Mutations in a nanobody modelled against thioredoxin

The surface of thioredoxin covered by this nanobody (VHH) comprised the C-terminal helix, an adjacent valine-rich strand, nearby loops and the edge of another helix. All structures and binding outcomes described here came from computation, and none was measured.

Target sequence: MKIEILGSGCSKCKELEKRAKEAISRKGLKIDVEHIYDNDKIIERNVFVTPALSIDGKVVVSGRVPSVDELLLLIK

Starting binder sequence: QVQLVESGGGLVQAGDSLRLACAASGITDSIDVYGWFRQAPGKEREYIARINVGSGSAYYADSVKGRYTISRDNAKNTAYLQMNSLKPEDTANYYCAALEKYTSGGNPRYNLYWGQGTQVTVSS

This is the structural model for those sequences.
């Protein structure tokens, strides 16, 4: 399972990454979170509102920072 | 809008089994995931399991793996949690949760819904 944070490193992007790592930790998963900063790569994934989170290449959230509880349910 | 109602909680002895149900009502066509959480007195809420409505794929927290089974009946819009080999440390208020998936502005969005909880008490 591959988890990516898409965004330019703003405060919302950092918070999303933090919450994603917390959810991963609570699920007992040993996976890395990749942060994609490159605008061309972000657009290539059809992401036009950041921050965004993708799971296995599919964007599941964009333009908001979900709660840890929501992320616990989104992450497989 | 979705409403979730849990049932099946109660007082049991260590080693017993219980089956919880989470009945969804309202606009249920868009429910993507059911989940179960629990909260013991004085502790933070703990994630325990989730099931994908479409695929039926289930995932479990390590604390309950092998003892709990999550399932769903899509015709009844209901998720279940079968709890076996119950221990006193499983004593908690158990909450059902659901993610409703929709699209806004071409992007996937989710609404998170919670039930009111059902108490499970396991005596030694």
């Amino acid at each position: 399972m591959k988890i990516e944070i898409l965004g330019s490193g703003c405060s919302k992007c950092k918070e999303l990454e933090k919450r994603a790592k917390e959810a991963i930790s609570r699920k007992g998963l040993k996976i890395d979170v990749e942060h994609i900063y490159d605008n061309d790569k972000i657009i290539e994934r059809n992401v036009f509102v950041t921050p965004a989170l993708s799971i296995d290449g599919k964007v599941v959230v964009s333009g908001r920072v979900p709660s840890v509880d929501e992320l616990l349910l989104l992450i497989k | 809008q979705v409403q979730l109602v849990e049932s099946g909680g109660g007082l049991v002895q260590a080693g017993d089994s219980l089956r919880l149900a989470c009945a969804a009502s309202g606009i249920t066509d868009s429910i993507d995931v059911y989940g179960w959480f629990r909260q013991a007195p004085g502790k933070e809420r703990e994630y325990i399991a989730r099931i994908n409505v479409g695929s039926g794929s289930a995932y479990y927290a390590d604390s309950v793996k092998g003892r709990y089974t999550i399932s769903r009946d899509n015709a009844k819009n209901t998720a279940y949690l079968q709890m076996n080999s119950l221990k006193p440390e499983d004593t908690a208020n158990y909450y059902c949760a659901a993610l409703e998936k929709y699209t806004s502005g071409g992007n996937p969005r989710y609404n998170l819904y919670w039930g009111q909880g059902t108490q499970v008490t396991v005596s030694s």

Residues are numbered sequentially along each chain, without an antibody numbering scheme. At the start, the binder's framework and CDR loops gathered around the target's helical residues D69, L72, L73 and L74, while CDR3 also reached the strand at V60 and S62. All mutations were in the binder, and each mutant was built on and compared with the best design so far.

The first mutant combined V33→I in CDR1, R50→D in CDR2 and R109→Q in CDR3. V33 and R50 had packed against target L73, with R50 also hydrogen-bonding to its backbone, while R109 had only grazed S62, G63 and R64. Our calculations indicated that the set strongly favored complex formation, and all three mutations were kept. I33 stayed on L73, D50 formed salt bridges with target K27 and K76, and Q109 hydrogen-bonded to R64 and the S62 backbone. Removing two arginines from beside positively charged target residues plausibly helped, although the individual contributions were not separated.

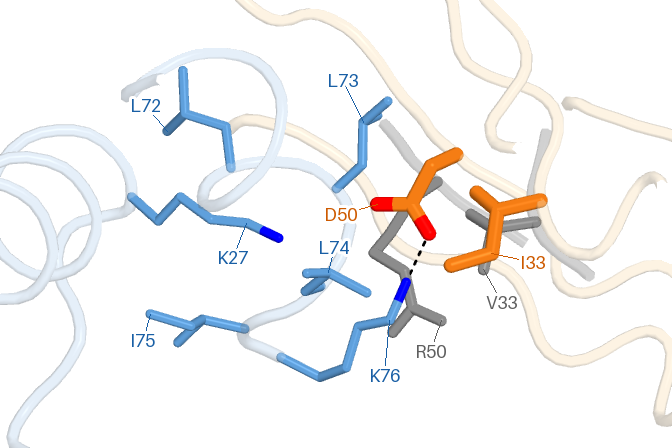
R50→D and V33→I near target K27, L73 and K76, with old side chains in gray, new ones in orange and target residues in blue. Only one of the repeated predictions is pictured each time, with dashes for its possible hydrogen bonds; some don't hold up in repeat predictions, and the text doesn't count them.

Y110→F altered a CDR3 residue that had rested on target V60 and L74, its backbone hydrogen-bonded to R64. The binder's predicted hold was stronger, and this became the best design so far. F110 kept those contacts and added V61, P66 and E70, while binder P108 gained a backbone hydrogen bond with target S62. Without a hydroxyl to accommodate, the ring probably settled better into this largely nonpolar pocket.

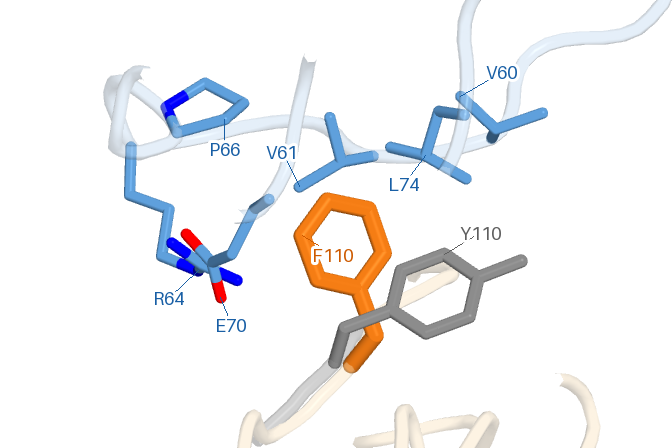
Y110→F among target V60, V61, R64, P66, E70 and L74.

L99→I and P108→K were made together in CDR3. L99 had touched target L74, and P108 had lain along V59, V60 and V61 while bonding to the S62 backbone. The modelled complex was much looser, and the pair was dropped. I99 shifted to E70 and L73, while K108 scarcely reached the strand and lacked the backbone bond. A flexible, charged lysine may have been a poor substitute for rigid proline against valines, though I99 could also have contributed.

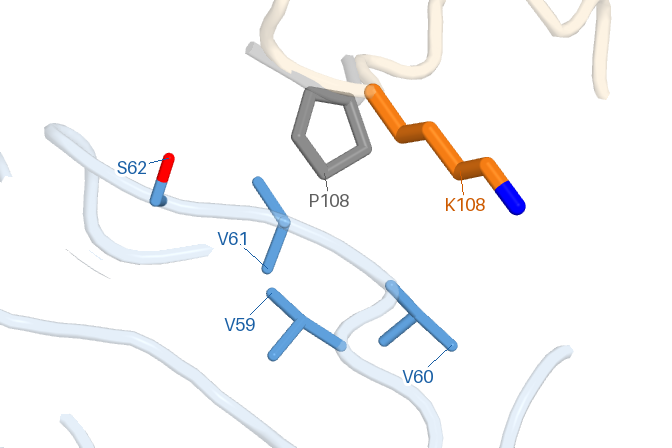
P108→K beside target V59, V60, V61 and S62.

Y59→W changed a CDR2 residue lying against target K76, and the accompanying F110→P replaced the ring in the pocket. This mutant was predicted to bind less avidly and was not kept. W59 still met K76, but P110 packed only on V61, and binder P108 lost its packing on the target's valines. Proline probably underfilled the pocket or reshaped the loop, although its effect was not isolated.

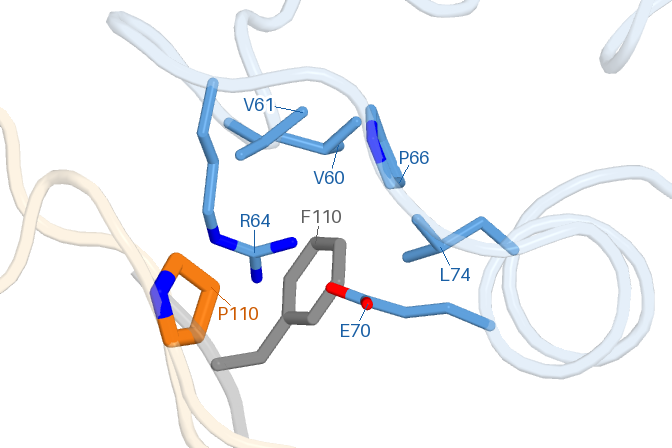
F110→P with target V60, V61, R64, P66, E70 and L74.

Another mutant paired I33→M, at a contact with target L73, with F110→L in the pocket. Its affinity was expected to rise, and it became the best design so far. M33 remained on L73, while L110 packed on V61 and P66 and kept the backbone bond to R64. Since L110 touched less of the target than F110 had, the contacts did not explain the gain, and either mutation could have been responsible.

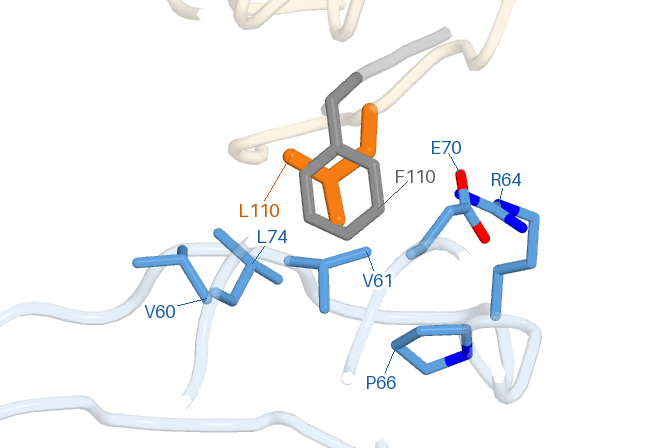
F110→L with target V60, V61, R64, P66, E70 and L74.

D50→R and L110→I replaced the aspartate paired with target K76 and the leucine against V61 and P66. Affinity was predicted to fall sharply, and both were discarded. No reliable binding pose emerged. Restoring a positive charge near the target's lysines was a plausible cause, as was isoleucine's branching close to the backbone.

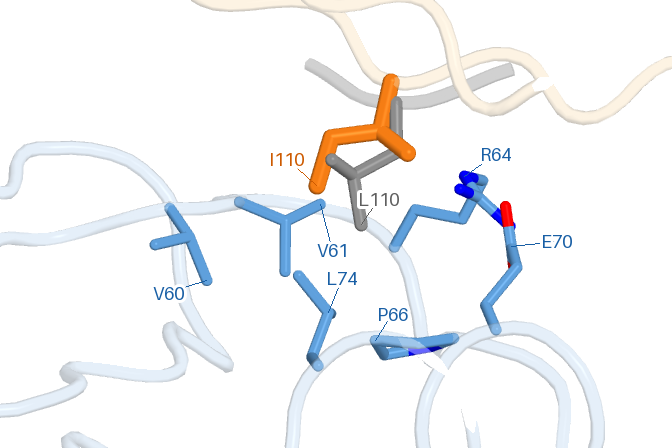
L110→I near target V61, R64 and P66, with the mutant laid onto the earlier design's pose.

L110→Y alone returned tyrosine to the position contacting target V61, P66 and R64. The calculations indicated that it strongly disfavored complex formation, so leucine stayed. Y110 packed only on L74, and the backbone bonds from binder 110 to R64 and binder P108 to S62 both disappeared. The larger, hydroxyl-bearing ring apparently could not sit as deeply and displaced the loop.

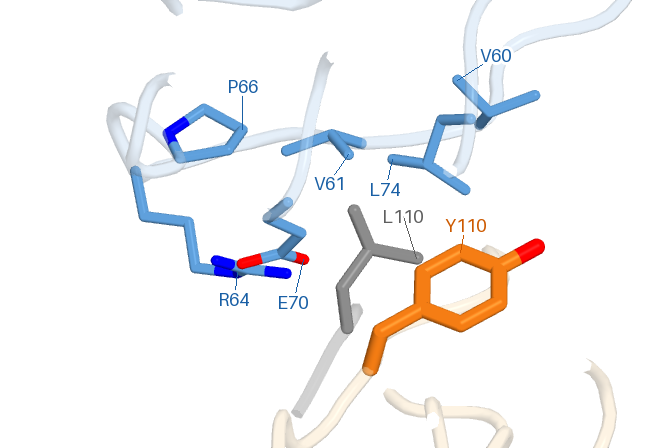
L110→Y with target V60, V61, R64, P66, E70 and L74.

L112→I changed a CDR3 residue resting on target D69 and E70. The modelled hold was essentially unchanged, and the mutation was not adopted. I112 touched the same residues, suggesting that this spot on the helix accepted either isomer.

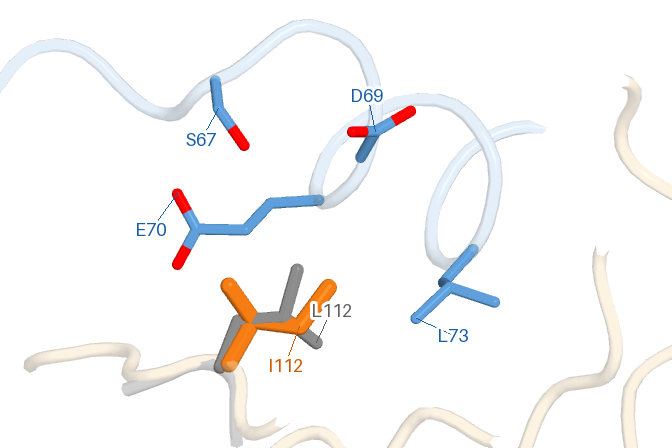
L112→I beside target S67, D69, E70 and L73.

K101→R altered a CDR3 residue that had only brushed target V60 and L74. The predicted complex was about as tight as before, and lysine was retained. R101 packed on V60 but approached the positive charge of target K58, so the two effects may have cancelled.

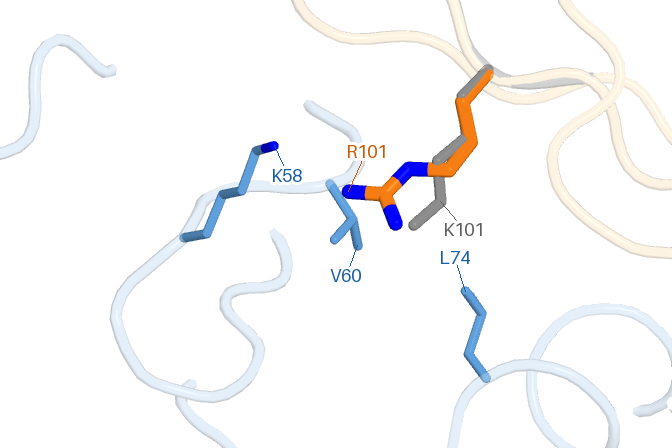
K101→R near target K58, V60 and L74.

Y59→S removed the CDR2 ring that had lain against target K76. The mutant was predicted to bind about as well and was not carried forward. S59 hardly reached K76, while binder D50 regained a salt bridge with target K27 that the best design so far lacked. The ring seemed dispensable, or its loss was offset.

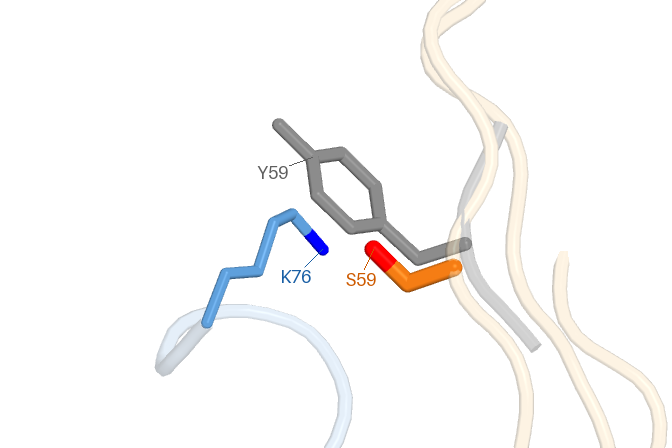
Y59→S beside target K76.

L99→Y, K101→W and L112→V were combined in CDR3. L99 had packed on target E70, L73 and L74, K101 had skimmed V60 and L74, and L112 had rested on D69 and E70. Computed affinity dropped steeply, and the set was rejected. The binder could not be placed with confidence. Two new aromatic side chains may have crowded the helix, but no single mutation could be blamed.

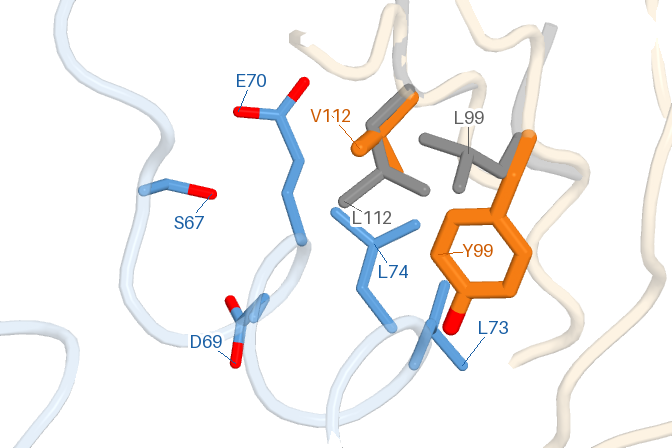
L99→Y and L112→V near target D69, E70, L73 and L74, with the mutant laid onto the earlier design's pose.

K101→I replaced the lysine at the fringe of target V60 and L74. Affinity was expected to decrease, and the mutation was set aside. I101 made equally little contact, while binder M33 and Y47 lost their packing on target L73, and D50 and Y59 gained contacts with K27. Because arginine had been tolerated, the shorter, branched side chain may have acted indirectly by shifting the binder.

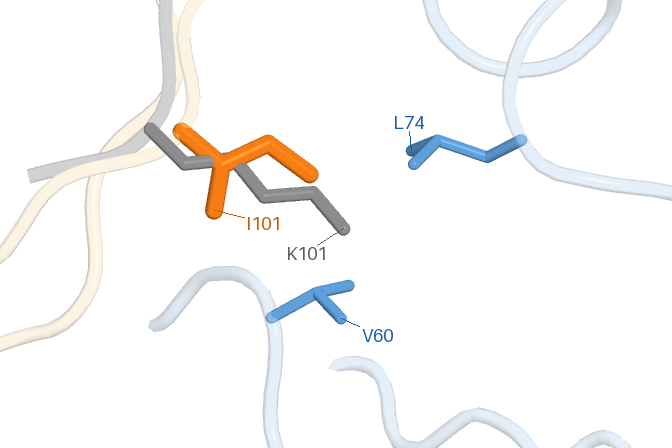
K101→I near target V60 and L74.

D50→R, L110→F and N111→D changed, respectively, the partner of target K76, the pocket leucine and a CDR3 residue that had just reached target E70. The calculations indicated that the combination strongly disfavored binding, and it was dropped. No dependable pose was found. Phenylalanine had been accommodated earlier, so like charges were likelier causes: R50 near the target's lysines, or D111 near E70.

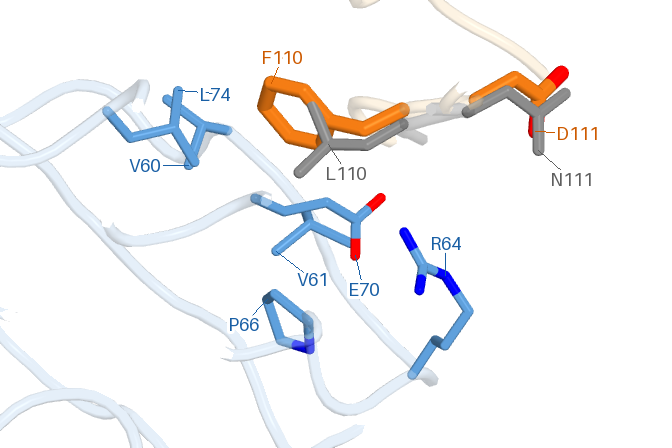
L110→F and N111→D near target V61, R64, P66 and E70, with the mutant laid onto the earlier design's pose.

Q109→D was paired with L110→Y. Q109 had hydrogen-bonded to the target's S62 backbone, and L110 had packed on V61 and P66. The predicted hold was weaker, and neither was kept. D109 formed a salt bridge with R64 but sat near the like-charged E70. Y110 lay on V60 and L74, and binder P108 again lost its bond to S62. The decline was milder than with L110→Y alone, so aspartate may have partly compensated.

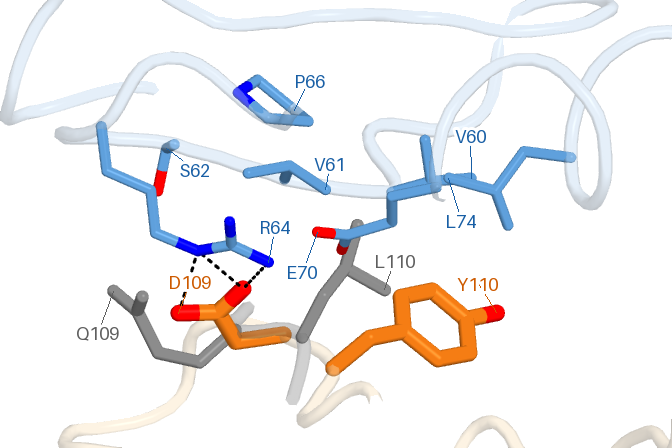
L110→Y and Q109→D near target V60, S62, R64, E70 and L74.

M33→R, P108→T and L110→Y replaced nonpolar contacts with target L73, with V59 and V60, and with V61 and P66, respectively. The complex was predicted to be far looser, and the mutant was discarded. Its pose was uncertain. Y110 alone might have accounted for this, although polar replacements at the other two positions could have added to it.

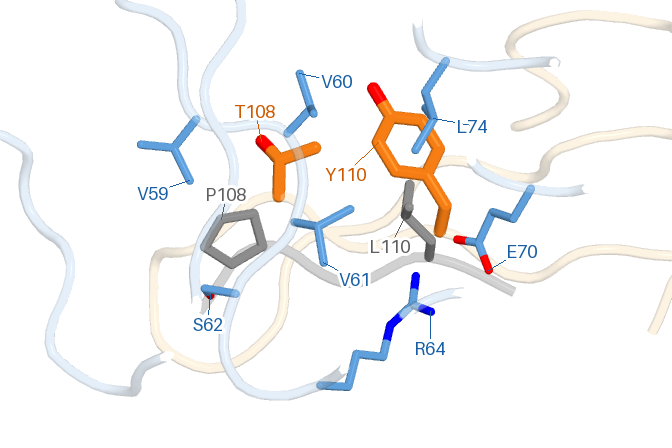
L110→Y and P108→T near target V59, V60, V61, S62 and R64, with the mutant laid onto the earlier design's pose.

Q109→S shortened the side chain that had bonded to the target's S62 backbone. The mutant was expected to bind about as avidly, and glutamine stayed. S109 lost the bond and only grazed V60, suggesting that this hydrogen bond added little.

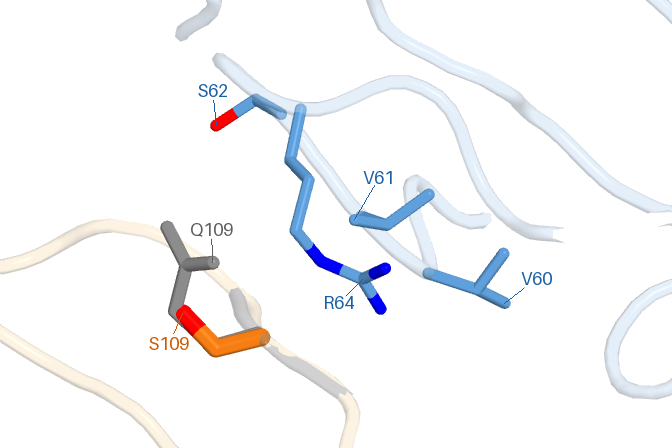
Q109→S near target V60, V61, S62 and R64.

D50→G, L110→Y and L112→F altered the partner of target K76, the pocket leucine and the residue on target D69 and E70. Predicted affinity fell greatly, and the set was not adopted. No trustworthy pose was obtained. The loss of the salt bridge and the added bulk at 112 could not be separated from the effect of Y110.

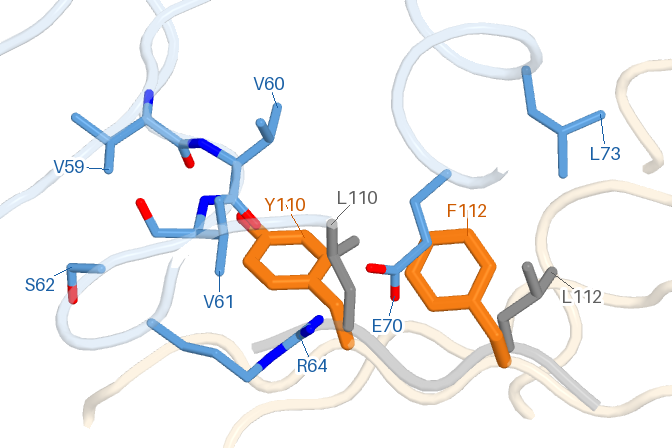
L110→Y and L112→F near target V61, R64, E70 and L73, with the mutant laid onto the earlier design's pose.

The best design overall was the fifth mutant, which differed from the start by V33→M, R50→D, R109→Q and Y110→L. It had a confidently modelled interface and was predicted to bind far better than the starting nanobody.

Final binder sequence: QVQLVESGGGLVQAGDSLRLACAASGITDSIDMYGWFRQAPGKEREYIADINVGSGSAYYADSVKGRYTISRDNAKNTAYLQMNSLKPEDTANYYCAALEKYTSGGNPQLNLYWGQGTQVTVSS

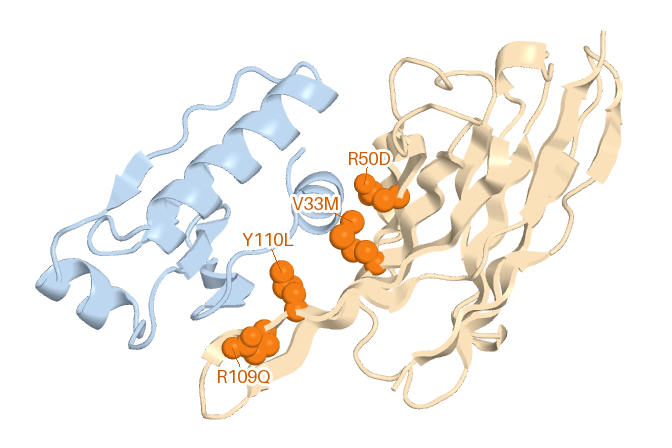
The whole final complex, with the target in pale blue, the binder in pale orange and side chains that differ from the start as orange spheres.

Taken together, the predictions favored nonpolar cover for the target's helix, with binder M33, F37, Y47 and L99 around L73. They also favored an acidic residue at binder 50 facing target K76, although that position was never changed alone. Binder R45 paired with target D69 and was not varied. Along the strand, the predictions favored P108 and a hydrophobic side chain at 110, leucine or phenylalanine, with backbone hydrogen bonds to target S62 and R64. Serine at binder 59 or 109, arginine at 101 and isoleucine at 112 were each tolerated. The clearest things to avoid were tyrosine at 110 and isoleucine at 101, and the combined mutants also argued against arginine at 50, proline at 110 and replacing P108.